A binder for this site on a bacterial ORF6N domain-containing protein has to cover nonpolar surface while accommodating the polar groups scattered through it. The target's helices expose alanine, methionine, isoleucine and valine next to serines, asparagines and arginines, which are costly to bury without a partner.

Target sequence: MKELIPVETIEKRIYLIRGQKIMLDRDLAELYEVETRVLNQAVQRNVERFPEDFMFSLNREEIMRISQIVISSGDPEKAPLKFSKNVSVFTEQGVAMLSSVLNSTRAIQVNIAIMRTFVKLREMLSANKELAHKLTLLEDRIEKHDGEIKVIFNAIRQLMTPPETKKRKIGFEVRESRPRYGASGRKRPR

The starting design is a 90-residue minibinder that meets the site with its third and fourth helices.

Starting sequence: MSLVEQIEMLIKEIEALEQTPNVKRLISLSKKTVRAAREGRPSDASDYIGDALTTAQFIILEDPSLLDLMYRLMIVLFQLFQEMMEKIAQ

This is the structural model for those sequences.
């Protein structure tokens, strides 16, 4: 199997907004080798496939926050983001949906690479099981009225968990935990 | 071995998994893909492939331990998609 897109390139384009891992419309368009307007037109023709937990527009504060991350990473080509009026972003599920909307060879290859990157990021965070345990112990010792510390712990916990939505319908609603927690010990695909 | 036959073998592996809604959907879409391809309906097959690729990605997101199996199916589906697009262009 050949990877045309470096995982590092994709990792740099994943941000955390509203507790969700997201990618910007313009970054996805660049990876897909299409114009941003072409990507967004394809999405608009299929808007019913992109509920709010798949795609949303950034507000001004969020645009400015991402702009600061881009400037700090030293990517001058991304510096004009703060002047943009409309920035659409796609969650992990929104990116997955783009493959059925774009239906191109490039989009399919890009999406395979993006999915490998999302899995790698989740595995890296999950591999820190010792940190997760320590966070739970610290959280148990914090008094209820210490809201600022609880917000920090919740943000860290969200980074360590699989994506979810308030009212998940398409297959996620019935599964909040992974099936690996079974009596059979089934831990790997055959 | 043909791409269609490879998909059929992967369907059998997927049928052995826990039958979540997305796993059931993926099996259905993959079977529709095979049928459309064999019946000379490349546009239908291409549409089913797109939906199958999305569903396989949802399964990876639900259970990353299934990444290798889903990836093998996605590669074969991708190759069949290319074959179907060539037939449409004729």
């Amino acid at each position: 199997m050949k990877e045309l897109i470096p995982v590092e390139t994709i990792e740099k384009r994943i941000y955390l907004i509203r507790g969700q891992k997201i990618m910007l419309d313009r970054d996805l368009a660049e990876l897909y080798e299409v114009e941003t307007r072409v990507l967004n037109q394809a999405v608009q023709r299929n808007v019913e496939r992109f509920p709010e937990d798949f795609m949303f527009s950034l507000n001004r504060e969020e645009i400015m926050r991402i702009s600061q991350i881009v400037i700090s990473s030293g990517d001058p080509e991304k510096a004009p983001l703060k002047f943009s009026k409309n920035v659409s972003v796609f969650t992990e599920q929104g990116v997955a949906m783009l493959s059925s909307v774009l239906n191109s060879t490039r989009a399919i290859q890009v999406n395979i690479a993006i999915m490998r990157t999302f899995v790698k990021l989740r595995e890296m965070l999950s591999a820190n099981k010792e940190l997760a345990h320590k966070l739970t112990l610290l959280e148990d010792r914090i008094e209820k009225h210490d809201g600022e510390i609880k917000v920090i712990f919740n943000a860290i916990r969200q980074l360590m968990t699989p994506p979810e939505t308030k009212k998940r319908k398409i297959g996620f609603e019935v599964r909040e935990s992974r099936p690996r927690y079974g009596a059979s010990g089934r831990k790997r695909p055959r | 071995m043909s791409l269609v036959e490879q998909i059929e073998m992967l369907i059998k592996e997927i049928e052995a998994l826990e039958q979540t809604p997305n796993v059931k959907r993926l099996i259905s879409l993959s079977k529709k893909t095979v049928r459309a391809a064999r019946e000379g309906r490349p546009s239908d097959a291409s549409d089913y492939i797109g939906d199958a690729l999305t569903t396989a990605q949802f399964i990876i997101l639900e259970d990353p331990s299934l990444l290798d199996l889903m990836y093998r199916l996605m590669i074969v589906l991708f190759q069949l998609f290319q074959e179907m697009m060539e037939k449409i262009a004729q």

All structures and binding outcomes here are computed predictions, with no affinity measurements behind them. Each mutant is made from, and compared with, the baseline, meaning the best design so far.

## Mutant 1: R25Y+L61F

Binder R25, in helix 2, has no consistent contact with the target. L61, in helix 3, rests against target E92, Q93 and M115, and its backbone hydrogen-bonds to R122. With R25Y+L61F, the complex is predicted to be less stable.

No reliable pose emerges. The phenyl ring may fit poorly in the leucine's place, but the two substitutions cannot be judged separately.

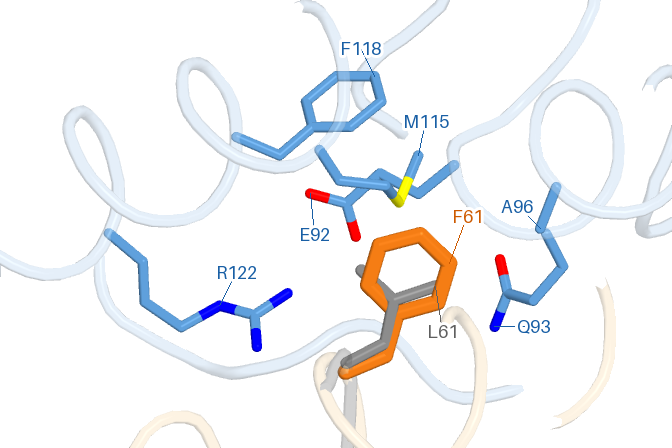
L61F overlaid on the baseline pose, with the old side chain gray, the new one orange, and target residues including E92, Q93, M115 and R122 blue. In every panel, a dashed line is a polar contact in that particular model; the text follows the consensus of the predictions, so the two can differ.

## Mutant 2: L53A

Binder L53, in helix 3, lies against target I108. Swapped into the baseline, L53A impairs predicted binding.

The mutant's placement is uncertain. Trimming leucine to a methyl group plausibly removes nonpolar contact that this version of the interface relies on.

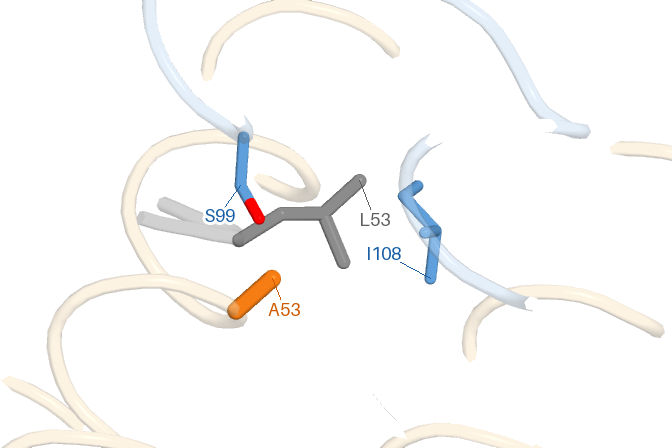
L53A beside target S99 and I108.

## Mutant 3: Q57R+R72Q

Binder Q57, in helix 3, touches target A96 and M115 and hydrogen-bonds to S99 and N111, while binder R72, in helix 4, has no lasting target partner. Q57R+R72Q sharply reduces predicted affinity.

There is no dependable pose to inspect. Arginine is longer than glutamine and its side chain cannot accept hydrogen bonds, so it may suit this spot badly, although R72Q could also contribute.

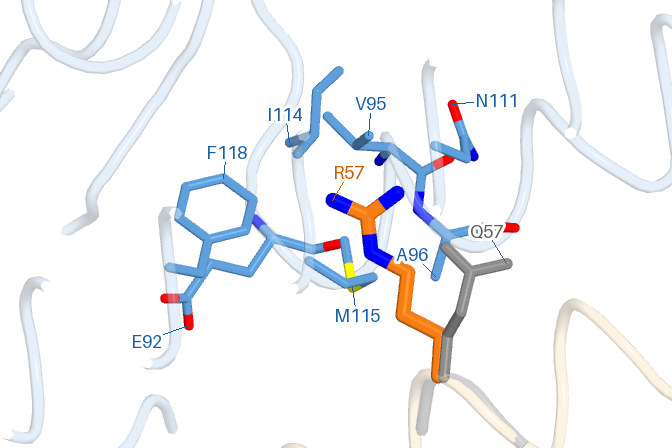
Q57R overlaid on the baseline pose, near target E92, A96, N111 and M115.

## Mutant 4: L61H

Binder L61, which contacts target E92, Q93, M115 and R122, now changes alone. If the binder acquires L61H, the complex is expected to be far less stable.

The mutant finds no convincing position on the target. A flat, polar ring is probably a poor replacement for a branched hydrocarbon beside methionine.

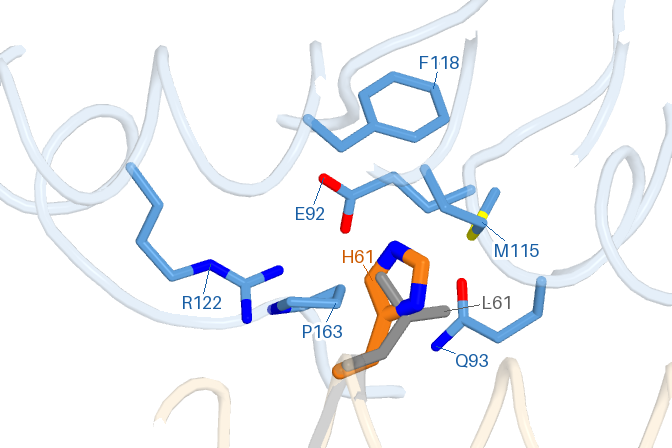
L61H overlaid on the baseline pose, among target E92, Q93, M115 and R122.

## Mutant 5: Q57A+F81S

Binder Q57 hydrogen-bonds to target S99 and N111, and F81, in helix 4, covers target N103, S104 and I108. Introduced together, Q57A+F81S severely impairs modelled binding.

The new contacts cannot be assigned. Losing both an amide and a large ring likely strips bonding and packing from the two helices, with the share of each unknown. The starting design remains the baseline.

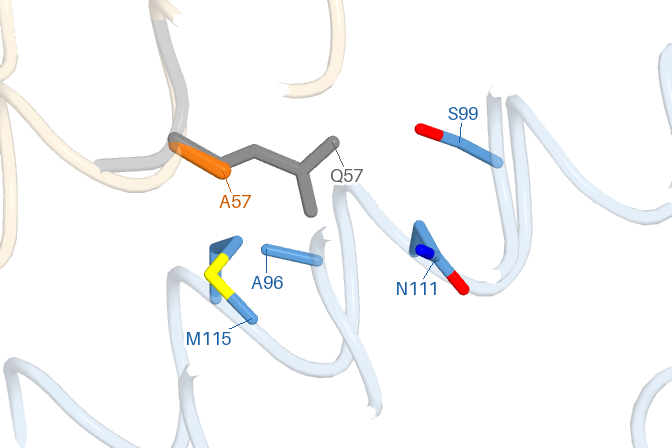
Q57A overlaid on the baseline pose, with target A96, S99, N111 and M115.

## Mutant 6: F78L

Binder F78, in helix 4, sits against target T105, I108 and Q109. The F78L substitution greatly enhances predicted affinity.

Leucine touches the same residues, so the contacts alone do not explain the gain. A smaller, nonaromatic side chain may let the helices settle together more comfortably. F78L is carried forward.

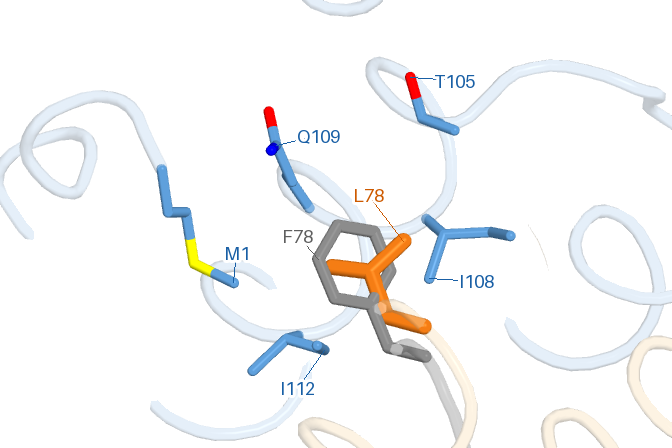
F78L facing target T105, I108, Q109 and I112.

## Mutant 7: F81H

In the new baseline, binder F81 leans on target N103, T105 and I108. With F81H, the complex is predicted to be much less stable.

No trustworthy pose results. Histidine keeps a ring but offers less nonpolar surface, a loss this baseline apparently cannot absorb.

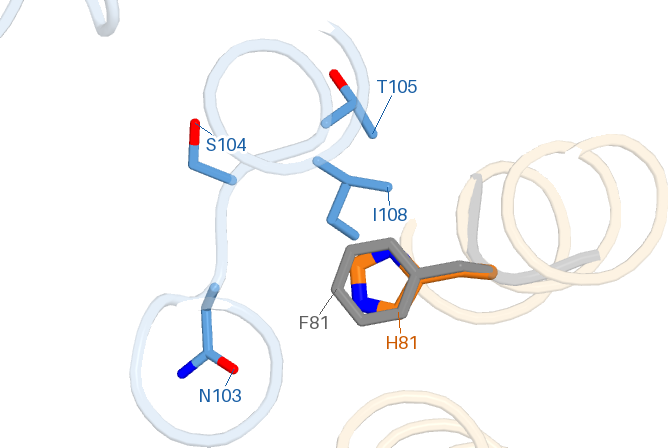
F81H overlaid on the baseline pose, by target N103, S104, T105 and I108.

## Mutant 8: Y71E+F81H

Binder Y71, in helix 4, lies along target I112 and R116, while F81 meets target N103, T105 and I108. Swapped into the baseline, Y71E+F81H strongly boosts predicted binding.

E71 keeps the contact with target I112 and forms a salt bridge with R116. H81 touches and hydrogen-bonds to target N103, and binder S46 and Q57 gain hydrogen bonds to target N103 and N111, respectively. Only Y71E separates this mutant from the previous one, so it accounts for the reversal, perhaps by anchoring helix 4 where histidine can find a partner. Whether H81 itself beats phenylalanine here is untested. Both substitutions join the baseline.

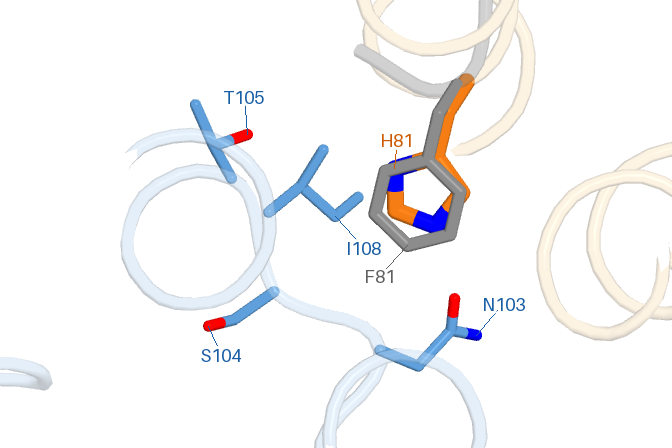
F81H with target N103, S104, T105 and I108.

## Mutant 9: G50R

Binder G50, in helix 3, hydrogen-bonds through its backbone to target S100. The G50R substitution is roughly neutral for predicted affinity.

Arginine rests on target S100 and hydrogen-bonds to N103, but N103 loses its bond to binder S46 and its packing with H81. The exchange seems to cancel out, and glycine stays.

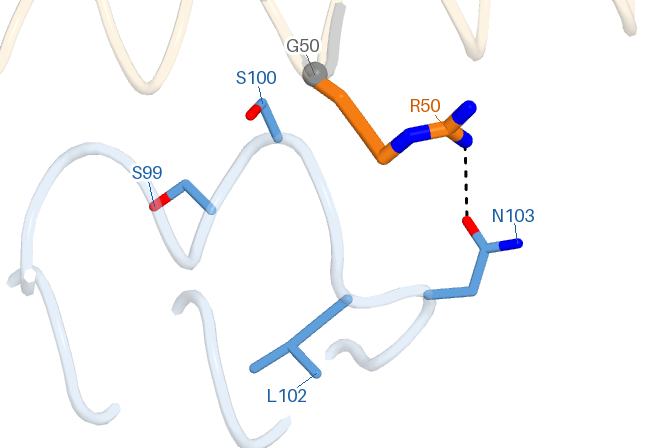
G50R near target S99, S100, L102 and N103.

## Mutant 10: L53A

Binder L53 still touches target I108, now in a baseline carrying Y71E+F78L+F81H. If this binder acquires L53A, the complex is expected to be more stable.

Alanine still reaches target I108. Binder H81 gives up packing on target N103, settles against T105 and I108, and hydrogen-bonds to T105. The smaller residue may make room for this rearrangement. The same substitution hurts the starting design, so its value depends on the residues around it. L53A is carried forward.

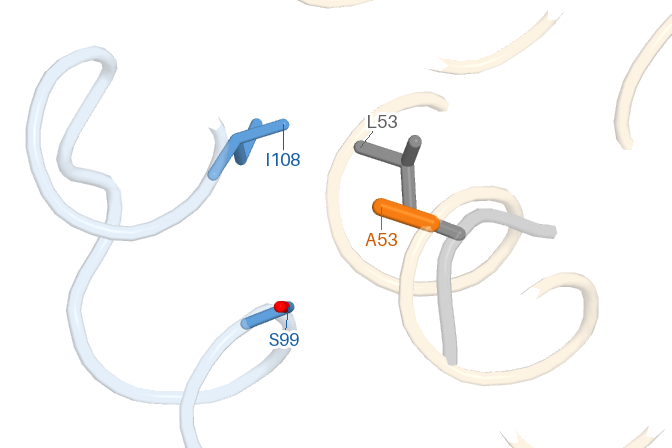
L53A next to target S99 and I108.

## Mutant 11: D51E

Binder D51, in helix 3, forms a salt bridge with target R49 and a hydrogen bond with S100. Placed in the baseline, D51E leaves computed binding about the same.

Glutamate preserves both interactions, suggesting that there is room for its extra methylene. The baseline keeps D51.

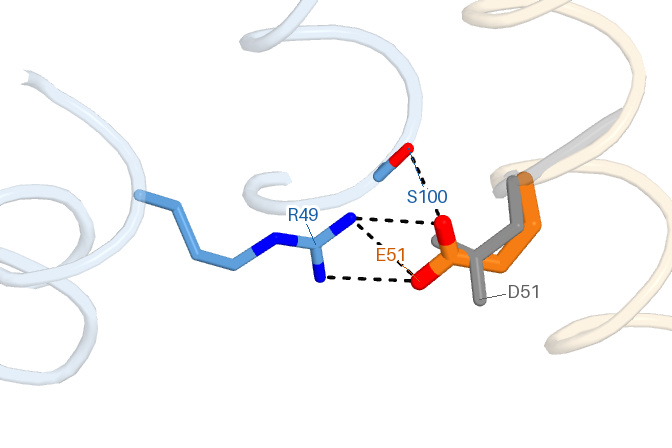
D51E with target R49 and S100.

## Mutant 12: T54S

Binder T54, in helix 3, nestles against target A96 and M97, hydrogen-bonding to the backbones of A96 and S100 and to the S100 side chain. T54S has little effect on predicted affinity.

Serine retains the bond to target A96 and touches S100, although the bonds to S100 from this position and binder G50 disappear. A hydroxyl reaching the A96 backbone may be enough. Threonine is retained.

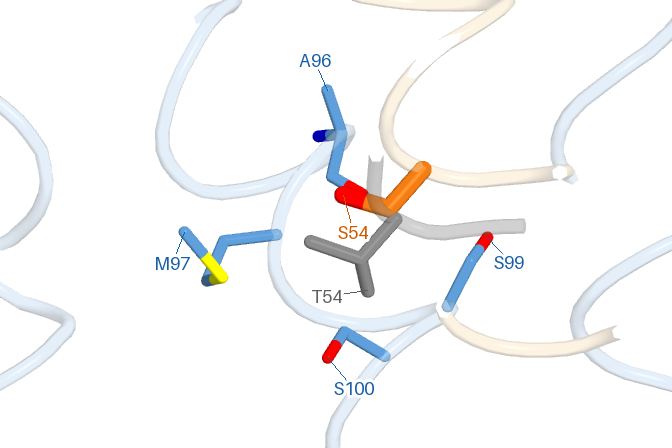
T54S against target A96, M97, S99 and S100.

## Mutant 13: Q57H

Binder Q57 contacts target A96, N111 and M115 and hydrogen-bonds to S99 and N111. With Q57H, the modelled complex is less stable.

Histidine still touches target A96 and M115 but bonds to E92 instead. Binder L61 loses target M115 and R122, and binder P64 loses V119. New contacts from binder D47 to target N103 and from M74 to target M115 apparently do not compensate. The rigid ring probably cannot reproduce glutamine's bonding geometry.

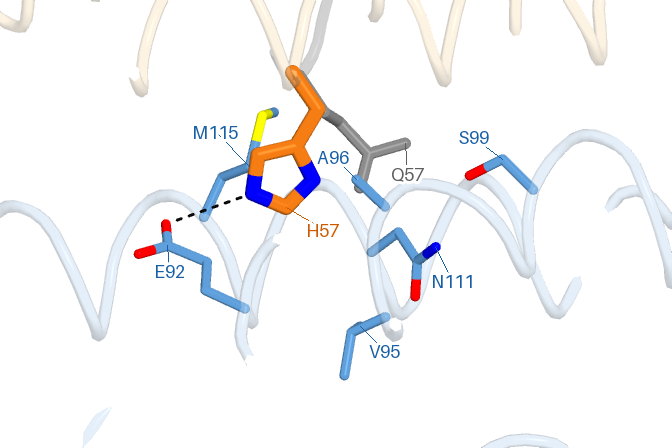
Q57H among target E92, A96, S99, N111 and M115.

## Mutant 14: Q57S

The baseline still has Q57 linking target S99 and N111. Swapping in Q57S impairs predicted binding.

Serine touches target A96 and M115 but makes neither hydrogen bond, and the binder shifts. Polarity alone seems insufficient without glutamine's reach, and Q57 stays.

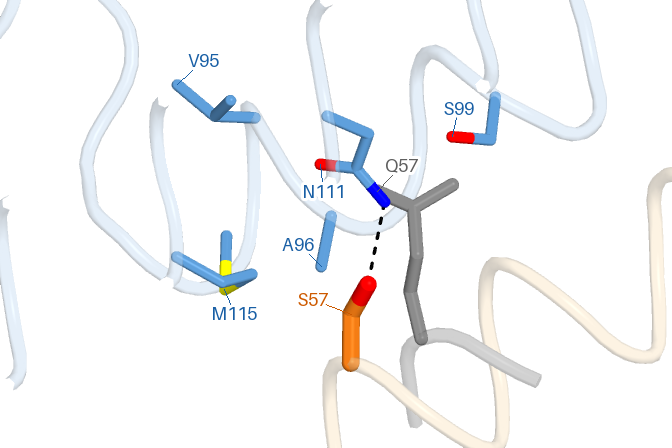
Q57S near target A96, S99, N111 and M115.

## Mutant 15: S46V

Binder S46, in helix 3, hydrogen-bonds to N103 in a target loop. The S46V substitution is essentially neutral for computed affinity.

Valine only grazes N103, which also loses its bond to binder H81. These bonds may be worth little because water can replace them. The baseline is unchanged.

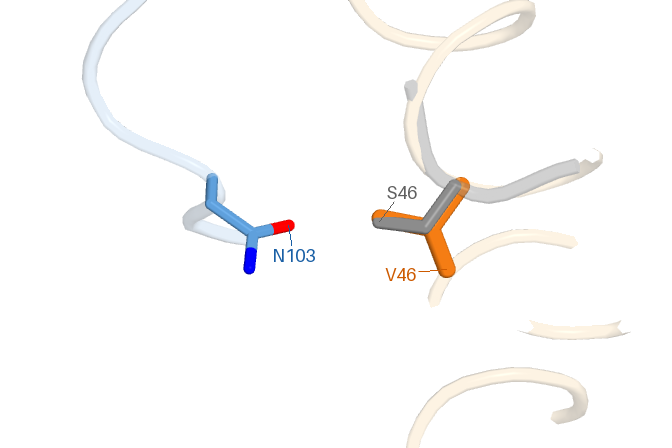
S46V beside target N103.

## Mutant 16: D51Q

Binder D51 pairs with target R49 and hydrogen-bonds to S100. If the binder acquires D51Q, the complex is expected to be about as stable as before.

Glutamine loses the salt bridge and merely brushes S100. Together with D51E, this suggests that the charge pair repays little more than the cost of shedding its water. D51 remains.

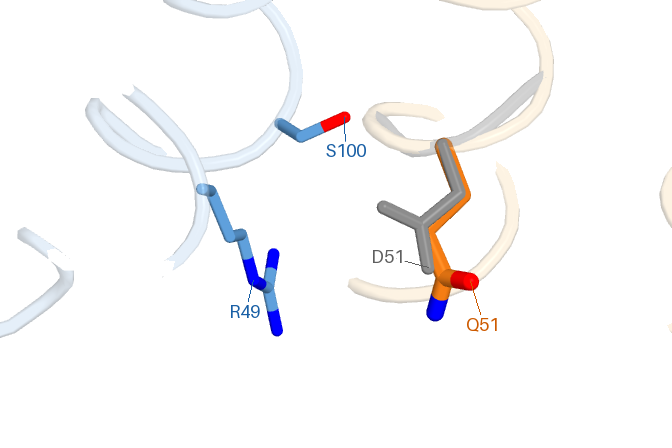
D51Q alongside target R49 and S100.

## Mutant 17: L78Q

Binder L78 lies against target T105, I108 and Q109. Swapped into the baseline, L78Q hardly alters predicted binding.

Glutamine meets the same residues, while binder S46 loses its bond to target N103. Read with F78L, this implies that size and flexibility matter more here than hydrophobicity. Leucine stays.

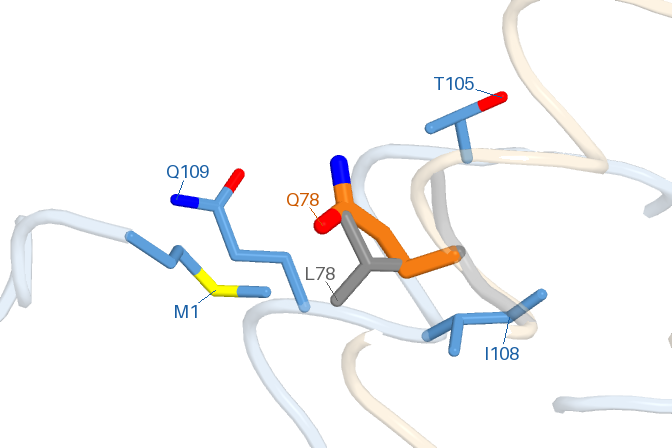
L78Q, with the baseline binder overlaid on the mutant's pose, near target T105, I108 and Q109.

## Mutant 18: L61S+H81I

Binder L61 contacts target E92, Q93, M115 and R122. H81 hydrogen-bonds to target N103 and T105 and rests on S104, T105 and I108. L61S+H81I greatly reduces predicted affinity.

The bound arrangement is unresolved. Serine removes nonpolar bulk at one end of the interface and isoleucine removes side-chain hydrogen bonding at the other, so either or both may be responsible. Neither is kept.

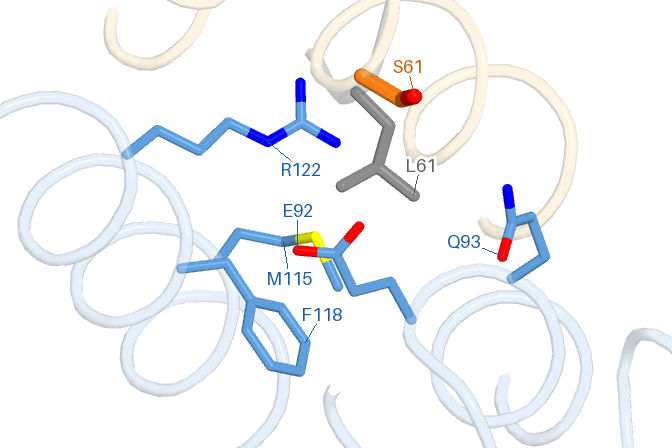
L61S overlaid on the baseline pose, with target E92, Q93, M115 and R122.

## What the predictions favor

The best design of the series is mutant 10, which carries L53A+Y71E+F78L+F81H. It ranks far above the start in predicted binding, and its interface is modelled with confidence.

Final sequence: MSLVEQIEMLIKEIEALEQTPNVKRLISLSKKTVRAAREGRPSDASDYIGDAATTAQFIILEDPSLLDLMERLMIVLLQLHQEMMEKIAQ

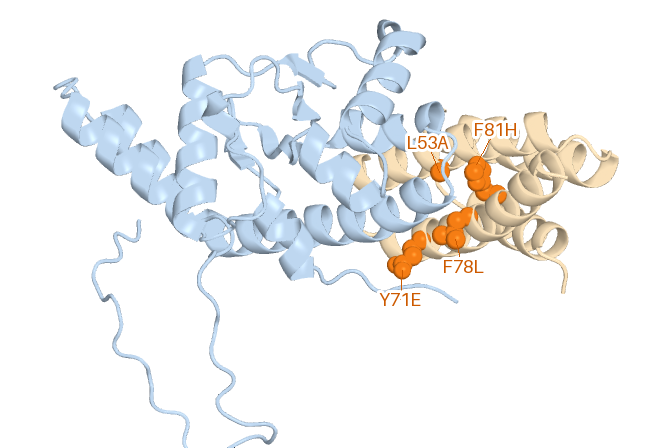
The final complex, with the target pale blue, the binder pale orange and the side chains that differ from the start as orange spheres.

On binder helix 3, the predictions favor glutamine at 57 to reach target S99 and N111, and leucine at 61 against E92, Q93 and M115. A small hydroxyl-bearing residue at binder position 54 serves the target's A96 backbone. Binder F58 covers target F54, Q93, A96 and M97, though no mutant tests its importance.

On helix 4, they favor glutamate at 71 opposite target R116, and a medium-sized, nonaromatic side chain such as leucine or glutamine at 78. Histidine at 81 suits the polar patch around target N103 and T105 when E71 is present, and alanine at 53 on the neighboring helix helps once E71, L78 and H81 are in place. Binder positions 46, 50 and 51 tolerate the substitutions tried.

The predictions argue against histidine or serine at 57, histidine at 61 and phenylalanine at 78. They also warn against transferring L53A or F81H without the substitutions that accompany them.